Researcher: The target is a MutH/Sau3AI domain-containing protein from unclassified Enterobacteriaceae: MDYMNINKIFSNNINSEKILLLRASLITGHYLINIAKWLNYNIPINLNKDKGWIGKLIELYLLGNKQKNTFNQDIPQIGIEIKTIPIDEKGNTINDTFICSFPLINKKVFIWNKSKLYKKLSKILWIPIITKSKNTPLSMRVIGKPIIWKPSKKDYKKLYNDWIGLITLFISGNIENINYYNGTILVVKTKSKKNKLIKTINKDNNIILTKSRAFYLKKNFTKLFFIKYK

The starting design is an 82-residue minibinder: MGPGERAELERSTLEDLQQIEREVEADLSDPDKELDALDFAERFDALLDNAQRVGDFNPDAKDEMSEIVDRIVDRIIDRLLR

Predicted starting complex, target first:
Amino acid sequence: MDYMNINKIFSNNINSEKILLLRASLITGHYLINIAKWLNYNIPINLNKDKGWIGKLIELYLLGNKQKNTFNQDIPQIGIEIKTIPIDEKGNTINDTFICSFPLINKKVFIWNKSKLYKKLSKILWIPIITKSKNTPLSMRVIGKPIIWKPSKKDYKKLYNDWIGLITLFISGNIENINYYNGTILVVKTKSKKNKLIKTINKDNNIILTKSRAFYLKKNFTKLFFIKYK
Amino acid sequence: MGPGERAELERSTLEDLQQIEREVEADLSDPDKELDALDFAERFDALLDNAQRVGDFNPDAKDEMSEIVDRIVDRIIDRLLR
Repeated sequence: MDYMNINKIFSNNINSEKILLLRASLITGHYLINIAKWLNYNIPINLNKDKGWIGKLIELYLLGNKQKNTFNQDIPQIGIEIKTIPIDEKGNTINDTFICSFPLINKKVFIWNKSKLYKKLSKILWIPIITKSKNTPLSMRVIGKPIIWKPSKKDYKKLYNDWIGLITLFISGNIENINYYNGTILVVKTKSKKNKLIKTINKDNNIILTKSRAFYLKKNFTKLFFIKYK
Repeated sequence: MGPGERAELERSTLEDLQQIEREVEADLSDPDKELDALDFAERFDALLDNAQRVGDFNPDAKDEMSEIVDRIVDRIIDRLLR
């Protein structure tokens, strides 16, 4: 991620990060379905069949409000990742949070500060979605106060140590032995719902078929972002 | 865009930013008023685009506009996220 490559929509003298935070703050306290109605965005009958719907709605609002509007034709790379995250009324996060796919392609070299994980974690606009439980109806889910977050120096140390340990397990052919506790704040999990297997190499240097994996932030880590939420 | 159109874009953008700042301050000082978030977002987005276009030919004017934008942003964030 290149911070010198400021979004073309916003000039060097306008803080695009603050403007994005402003837009997010304007919908704080609103029901998700009311925002969808304002945008004429289809509300799904069953969220399980459209699991990305909340993120898509929020990205539509923040980055593009109409197809006809010349302002919304640009999809800027502004150096900040937008992520929705379900929290309960006390600010506890409900799930581990998906960040990006885990590389199952055997590379000669893995470099931390060039990894997709590093880039996606460097700065995040968190949009909390107040949800009592996974079973809370979509009509009752409320948008919470946004937070711009970046890893502290201590967080970067933990993330790197977790990453190198998890990547080392993969390189050593031990992808099937990765479990929840191999990282402290970062975890690698199988991606759900697809019967698609991909090729990788086991510890005996043989090609095997396995489920895709992804990096997640643990919920006990992300809940710390919302402690003062109440 | 010709010089007359450039001057008009610059003048109107500055005036509109100043007007929105006055409206925001009036709305936020009145406890009975609520900010119309979608209307504000659309109007503000248009002015940001215009300020960017002004910056293509008059960076100093855009710097002045950026200061107004920063004040509006800080005021709304302070009120809404406090």

How does it sit?

Modeller: All the structures and binding effects here are computed predictions, not measurements. The binder uses its second and third helices. On helix 2, A37, F40 and F44 cover a hydrophobic patch formed by target L22 and L26, while D45 makes a salt bridge with target R23. On helix 3, V73, I76, I77, L80 and L81 follow the target helix from K18 to L26, and D74 pairs with target K18.

Researcher: Binder Q52, on helix 2, only grazes target K8 and I9. What does Q52V do?

Modeller: It is predicted to be harmless, with no gain, so the starting design remains the parent. Valine rests against both target residues, and binder K62 reaches target N12. These added contacts apparently contribute little.

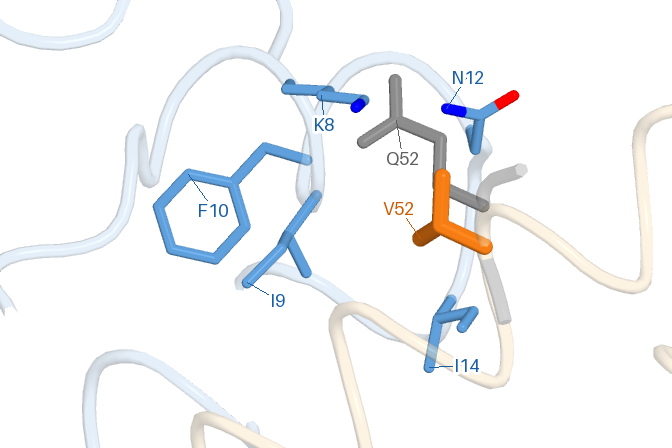
Q52V near target K8, I9 and N12, with the old side chain gray, the new one orange and target residues blue. Throughout, dashed lines are the polar contacts of just the one model drawn; a bond that most other predictions lack is treated as absent in the text.

Researcher: What about L48F with K62L? L48 on helix 2 touches target F10 and I19, and K62 on helix 3 touches target I14.

Modeller: That is a large predicted loss, and the parent stays. The variant has no reliable placement on the target. Phenylalanine may be too bulky there, but the effects of the two mutations cannot be separated.

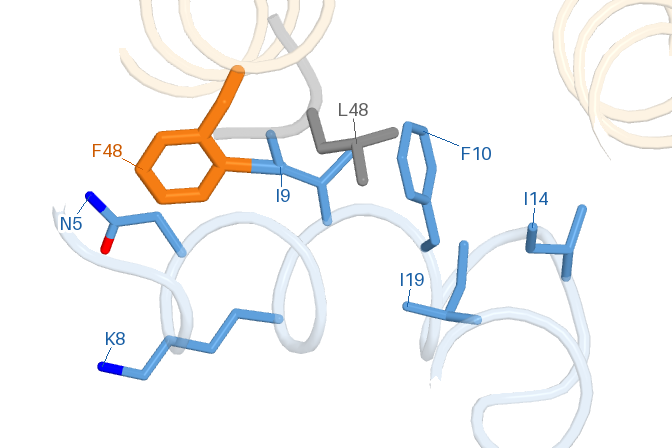
L48F beside target F10, I14 and I19.

Researcher: Binder F40 lies against target L22 and L26. How does F40S fare?

Modeller: The modelled interaction gets much weaker, so F40 is kept. No dependable binding arrangement emerges. A small polar serine probably cannot replace the cover that an aromatic ring gives those leucines.

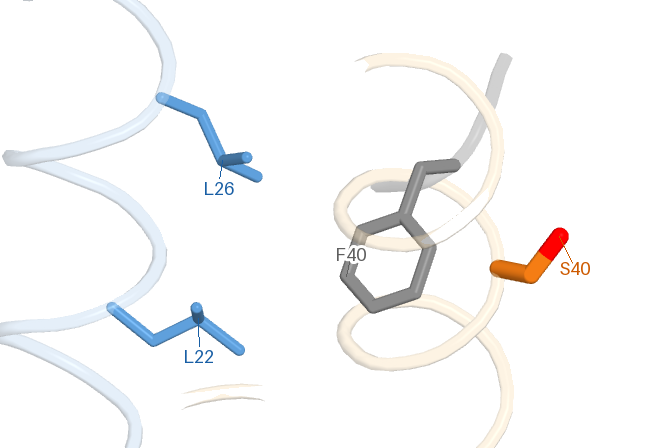
F40S overlaid on the parent's pose, with target L22 and L26.

Researcher: At the end of helix 3, L81 contacts target L21, S25, K145 and P146. What happens with L81K?

Modeller: It is predicted to impair binding and is dropped. Lysine only brushes target K145, and the binder shifts, bringing its L38 against target H30 and I35. The likely cost is losing hydrophobic packing while placing a positive charge beside another.

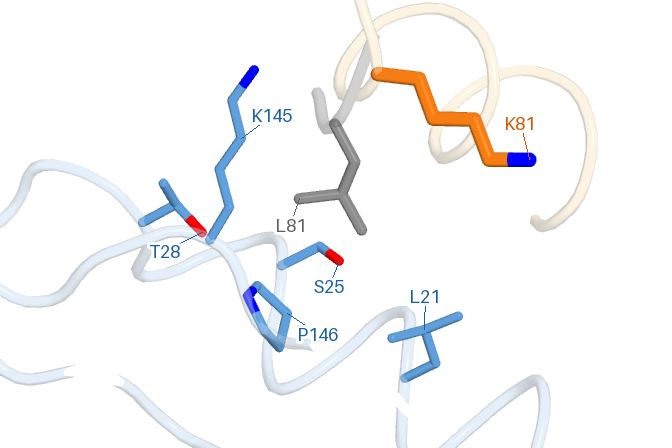
L81K among target L21, S25, K145 and P146.

Researcher: D39 on helix 2 has no consistent contact with the target. What about D39G?

Modeller: It is predicted to be helpful, and this variant becomes the parent. Glycine just grazes target M1, but the binder repositions: its L38 meets target M1, and its F44 leaves target L22. Removing a charge or loosening the backbone might permit that move, though the contacts do not explain the gain.

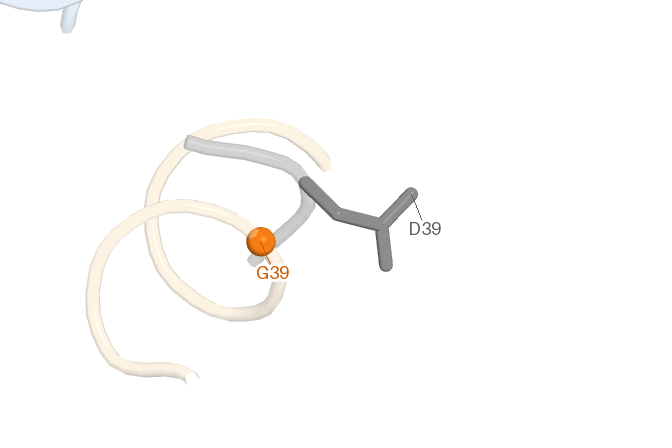
D39G with the earlier binder overlaid on the new pose, and no target residue near enough to draw.

Researcher: In this parent, binder E42 touches target I9. Binder D45 lies against target F10 and hydrogen bonds to its backbone and to target N13. What do E42I and D45S do together?

Modeller: They are predicted to destabilize the complex, so neither is kept. Both new residues touch target I9, and binder L80 gains contact with target L26, but the hydrogen bonds from position 45 disappear. That may matter, although this pair cannot assign the blame.

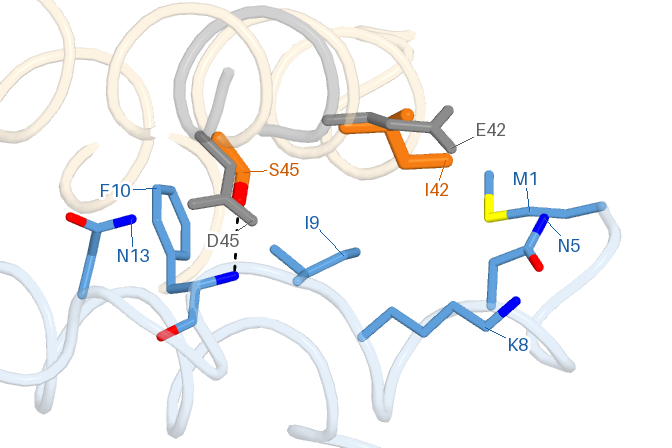
E42I and D45S near target I9, F10 and N13.

Researcher: Binder F44 now rests on target F10. What comes of F44L?

Modeller: A predicted gain, and it joins D39G in the parent. Leucine touches the same target residue, so the contacts offer no clear reason. Perhaps a smaller hydrophobic side chain fits more comfortably against that ring.

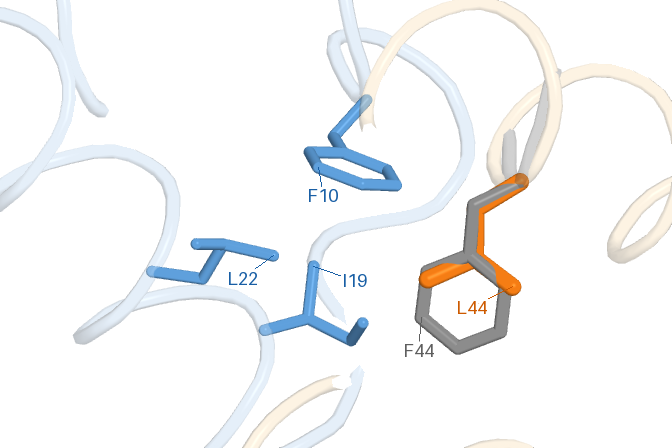
F44L with target F10, I19 and L22.

Researcher: And E42I alone, with the glutamate still against target I9?

Modeller: It is predicted to be harmful, so E42 stays. Isoleucine still touches target I9, but its neighbours rearrange. Binder L44 leaves target F10, and binder D45 moves its backbone hydrogen bond from target F10 to S11 while pairing with target R23. These exchanges do not clearly explain the loss; the position may simply suit a polar, helix-favoring residue.

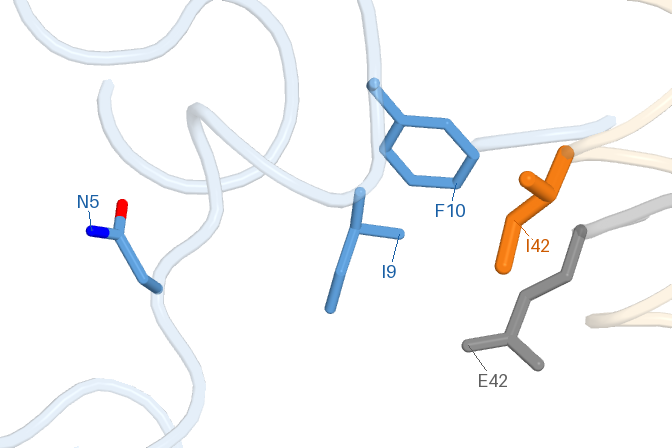
E42I beside target N5, I9 and F10.

Researcher: What about D45S alone? The aspartate touches target I9 and F10, with hydrogen bonds to the F10 backbone and N13.

Modeller: The predicted loss is large, and the parent is unchanged. Serine only skims target I9 and I19. The binder shifts, and its A41 and L44 both leave target F10. In this parent, the carboxylate seems to anchor helix 2 to the target loop in a way that the shorter serine cannot.

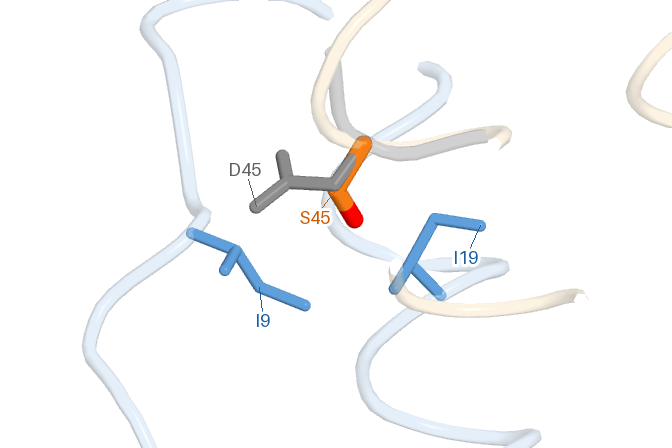
D45S near target I9 and I19, with the earlier binder overlaid on the new pose.

Researcher: Binder L38, early in helix 2, sits against target Y3, I6 and I9. How does L38K compare?

Modeller: The modelled interaction gets weaker, so leucine remains. Lysine makes only glancing contact with target Y3 and L26, and the binder moves, losing packing on target I9 and F10. A charged tip probably suits this hydrophobic cluster poorly.

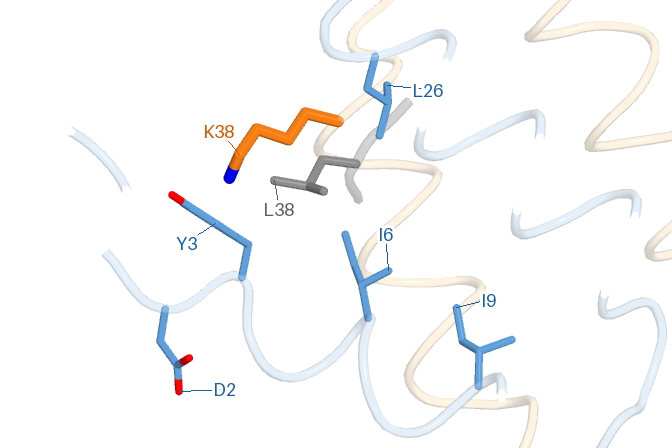
L38K among target Y3, I6, I9 and L26.

Researcher: Take L44V with D45E. Both original residues touch target F10, and D45 also has its contact with target I9 and its hydrogen bonds to the loop.

Modeller: Predicted binding is about the same, and the parent stays. Valine has no steady partner, while glutamate lies against target F10 and I19 and forms a salt bridge with target R23. That pairing may offset the lost hydrogen bonds and packing.

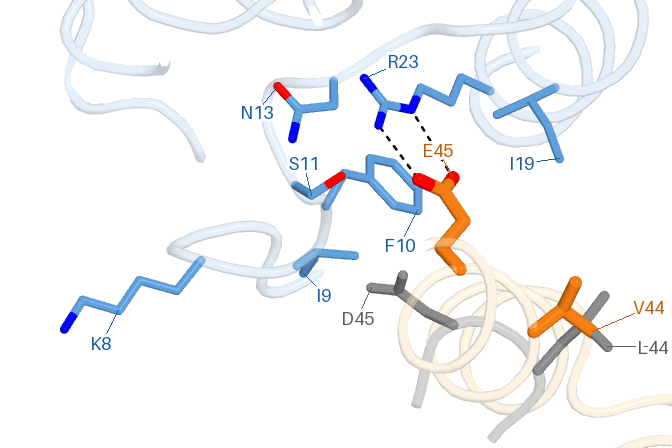
L44V and D45E with target F10, N13, I19 and R23.

Researcher: Back at binder L38, against target Y3, I6 and I9, what does L38I do?

Modeller: It is predicted to be harmless, but is not carried forward. Isoleucine touches target M1 and I6, while some helix 3 contacts lapse. Set beside the lysine variant, this suggests that hydrophobic character matters more here than exact shape.

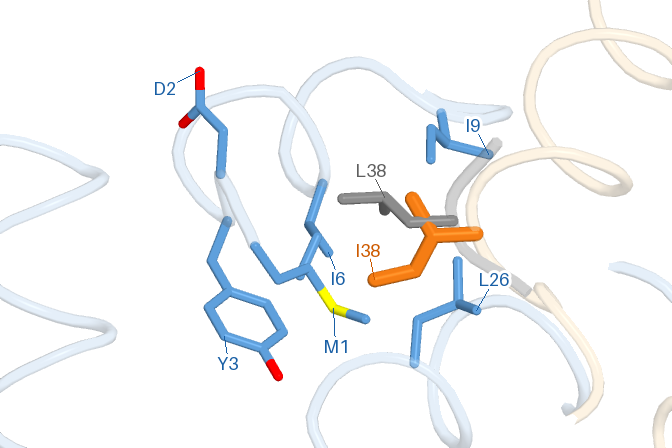
L38I near target M1, Y3, I6 and I9.

Researcher: A41 on helix 2 touches target F10 and L26. What about A41M?

Modeller: That mutation is predicted to impair binding, so alanine stays. Methionine reaches target I9, L22, R23 and L26, but the binder shifts, its L44 leaves target F10, and its D45 loses the hydrogen bond to that residue's backbone. The longer side chain probably wedges helix 2 out of position.

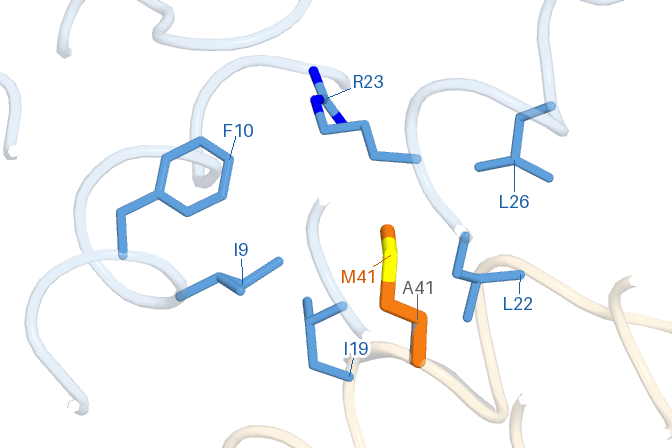
A41M among target I9, F10, L22, R23 and L26.

Researcher: Binder L48 contacts target F10 and N13, and binder V73 contacts target K18 and L22. What happens with L48S and V73A?

Modeller: Together they are predicted to improve binding, and both enter the parent. Serine grazes target I19, and alanine retains only target K18. Binder A41 now meets target L22, binder L44 trades target F10 for I19, and binder D45 gives up its bond to the target F10 backbone and pairs with target R23. Smaller side chains may let the helices settle differently, but neither mutation can be credited alone.

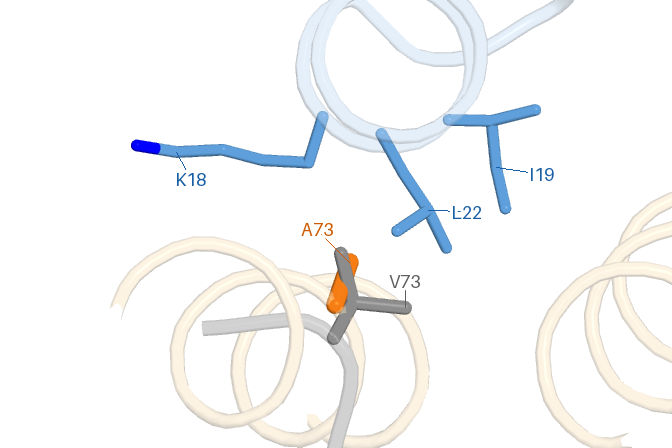
V73A beside target K18, I19 and L22.

Researcher: Binder D45 now touches target F10 and S11, bonds to the S11 backbone and pairs with R23. What does D45S do in this parent?

Modeller: The modelled interaction is essentially unchanged, and aspartate is retained. Serine only brushes target N12, I19 and R23, so its contacts do not explain the tolerance. The same mutation gives a large predicted loss in an earlier parent, which suggests that the resettled interface depends less on this anchor.

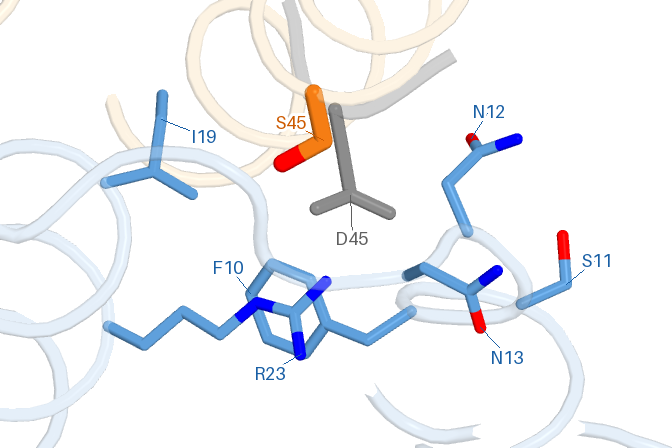
D45S with target F10, S11, N12, I19 and R23.

Researcher: On helix 3, D74 forms a salt bridge with target K18, and I76 touches target L22. How about D74E with I76M?

Modeller: The pair is predicted to be harmless, without displacing the parent. Methionine still covers target L22, while glutamate scarcely contacts target K18. The salt bridge therefore looks dispensable, at least in this combination.

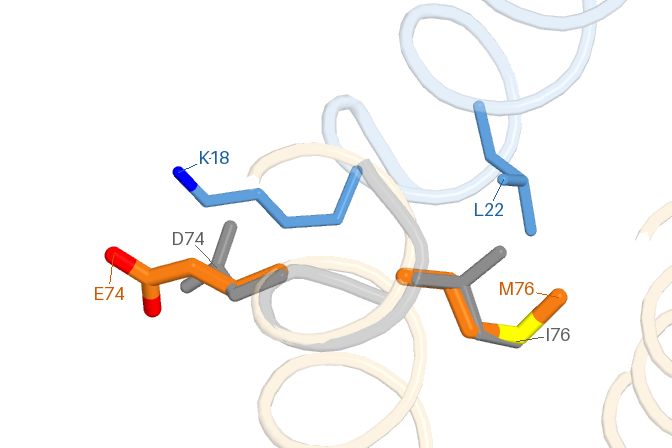
D74E and I76M beside target K18 and L22.

Researcher: And I76A with L81V? I76 rests on target L22, while L81 touches target S25, T28, K145 and P146, and its backbone hydrogen bonds to K145.

Modeller: They are predicted to destabilize the complex greatly, and neither is kept. Alanine hardly reaches target L22. Valine loses target P146 but keeps the other contacts, including the hydrogen bond. Thinner hydrophobic packing along helix 3 is the likely cause, though either mutation could dominate.

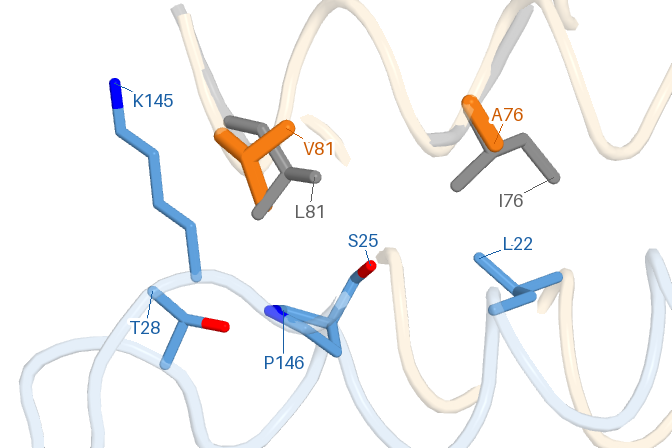
I76A and L81V with target L22, S25, T28, K145 and P146.

Researcher: Which design ranks best overall?

Modeller: The one carrying D39G, F44L, L48S and V73A, a large predicted gain over the start, with a confidently modelled interface: MGPGERAELERSTLEDLQQIEREVEADLSDPDKELDALGFAERLDALSDNAQRVGDFNPDAKDEMSEIVDRIADRIIDRLLR

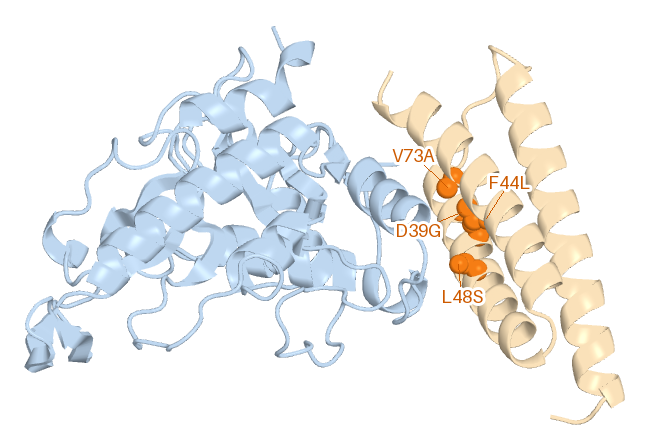
The final complex, with the target pale blue, the binder pale orange and side chains that differ from the start as orange spheres.

Researcher: What does this target want from a binder?

Modeller: The predictions favor hydrophobic cover for target I19, L21, L22 and L26, supplied by binder A41, L44, I76, I77 and L80. Leucine at binder 81 extends that cover to target P146, and leucine or isoleucine at 38 suits the target's N-terminal region. Size matters: the models prefer glycine to aspartate at 39, alanine to methionine at 41, leucine to phenylalanine at 44, and small residues at 48 and 73 together.

Around that core, binder D45 meets target S11 and R23, and binder D74 meets target K18, although neither looks essential in the final design. The predictions argue against lysine at binder 38 or 81, isoleucine at 42, L48F with K62L, and shrinking 76 and 81 together. They also favor keeping F40, though that evidence comes only from the starting pose. As D45S shows, a position's importance can change when its neighbours do.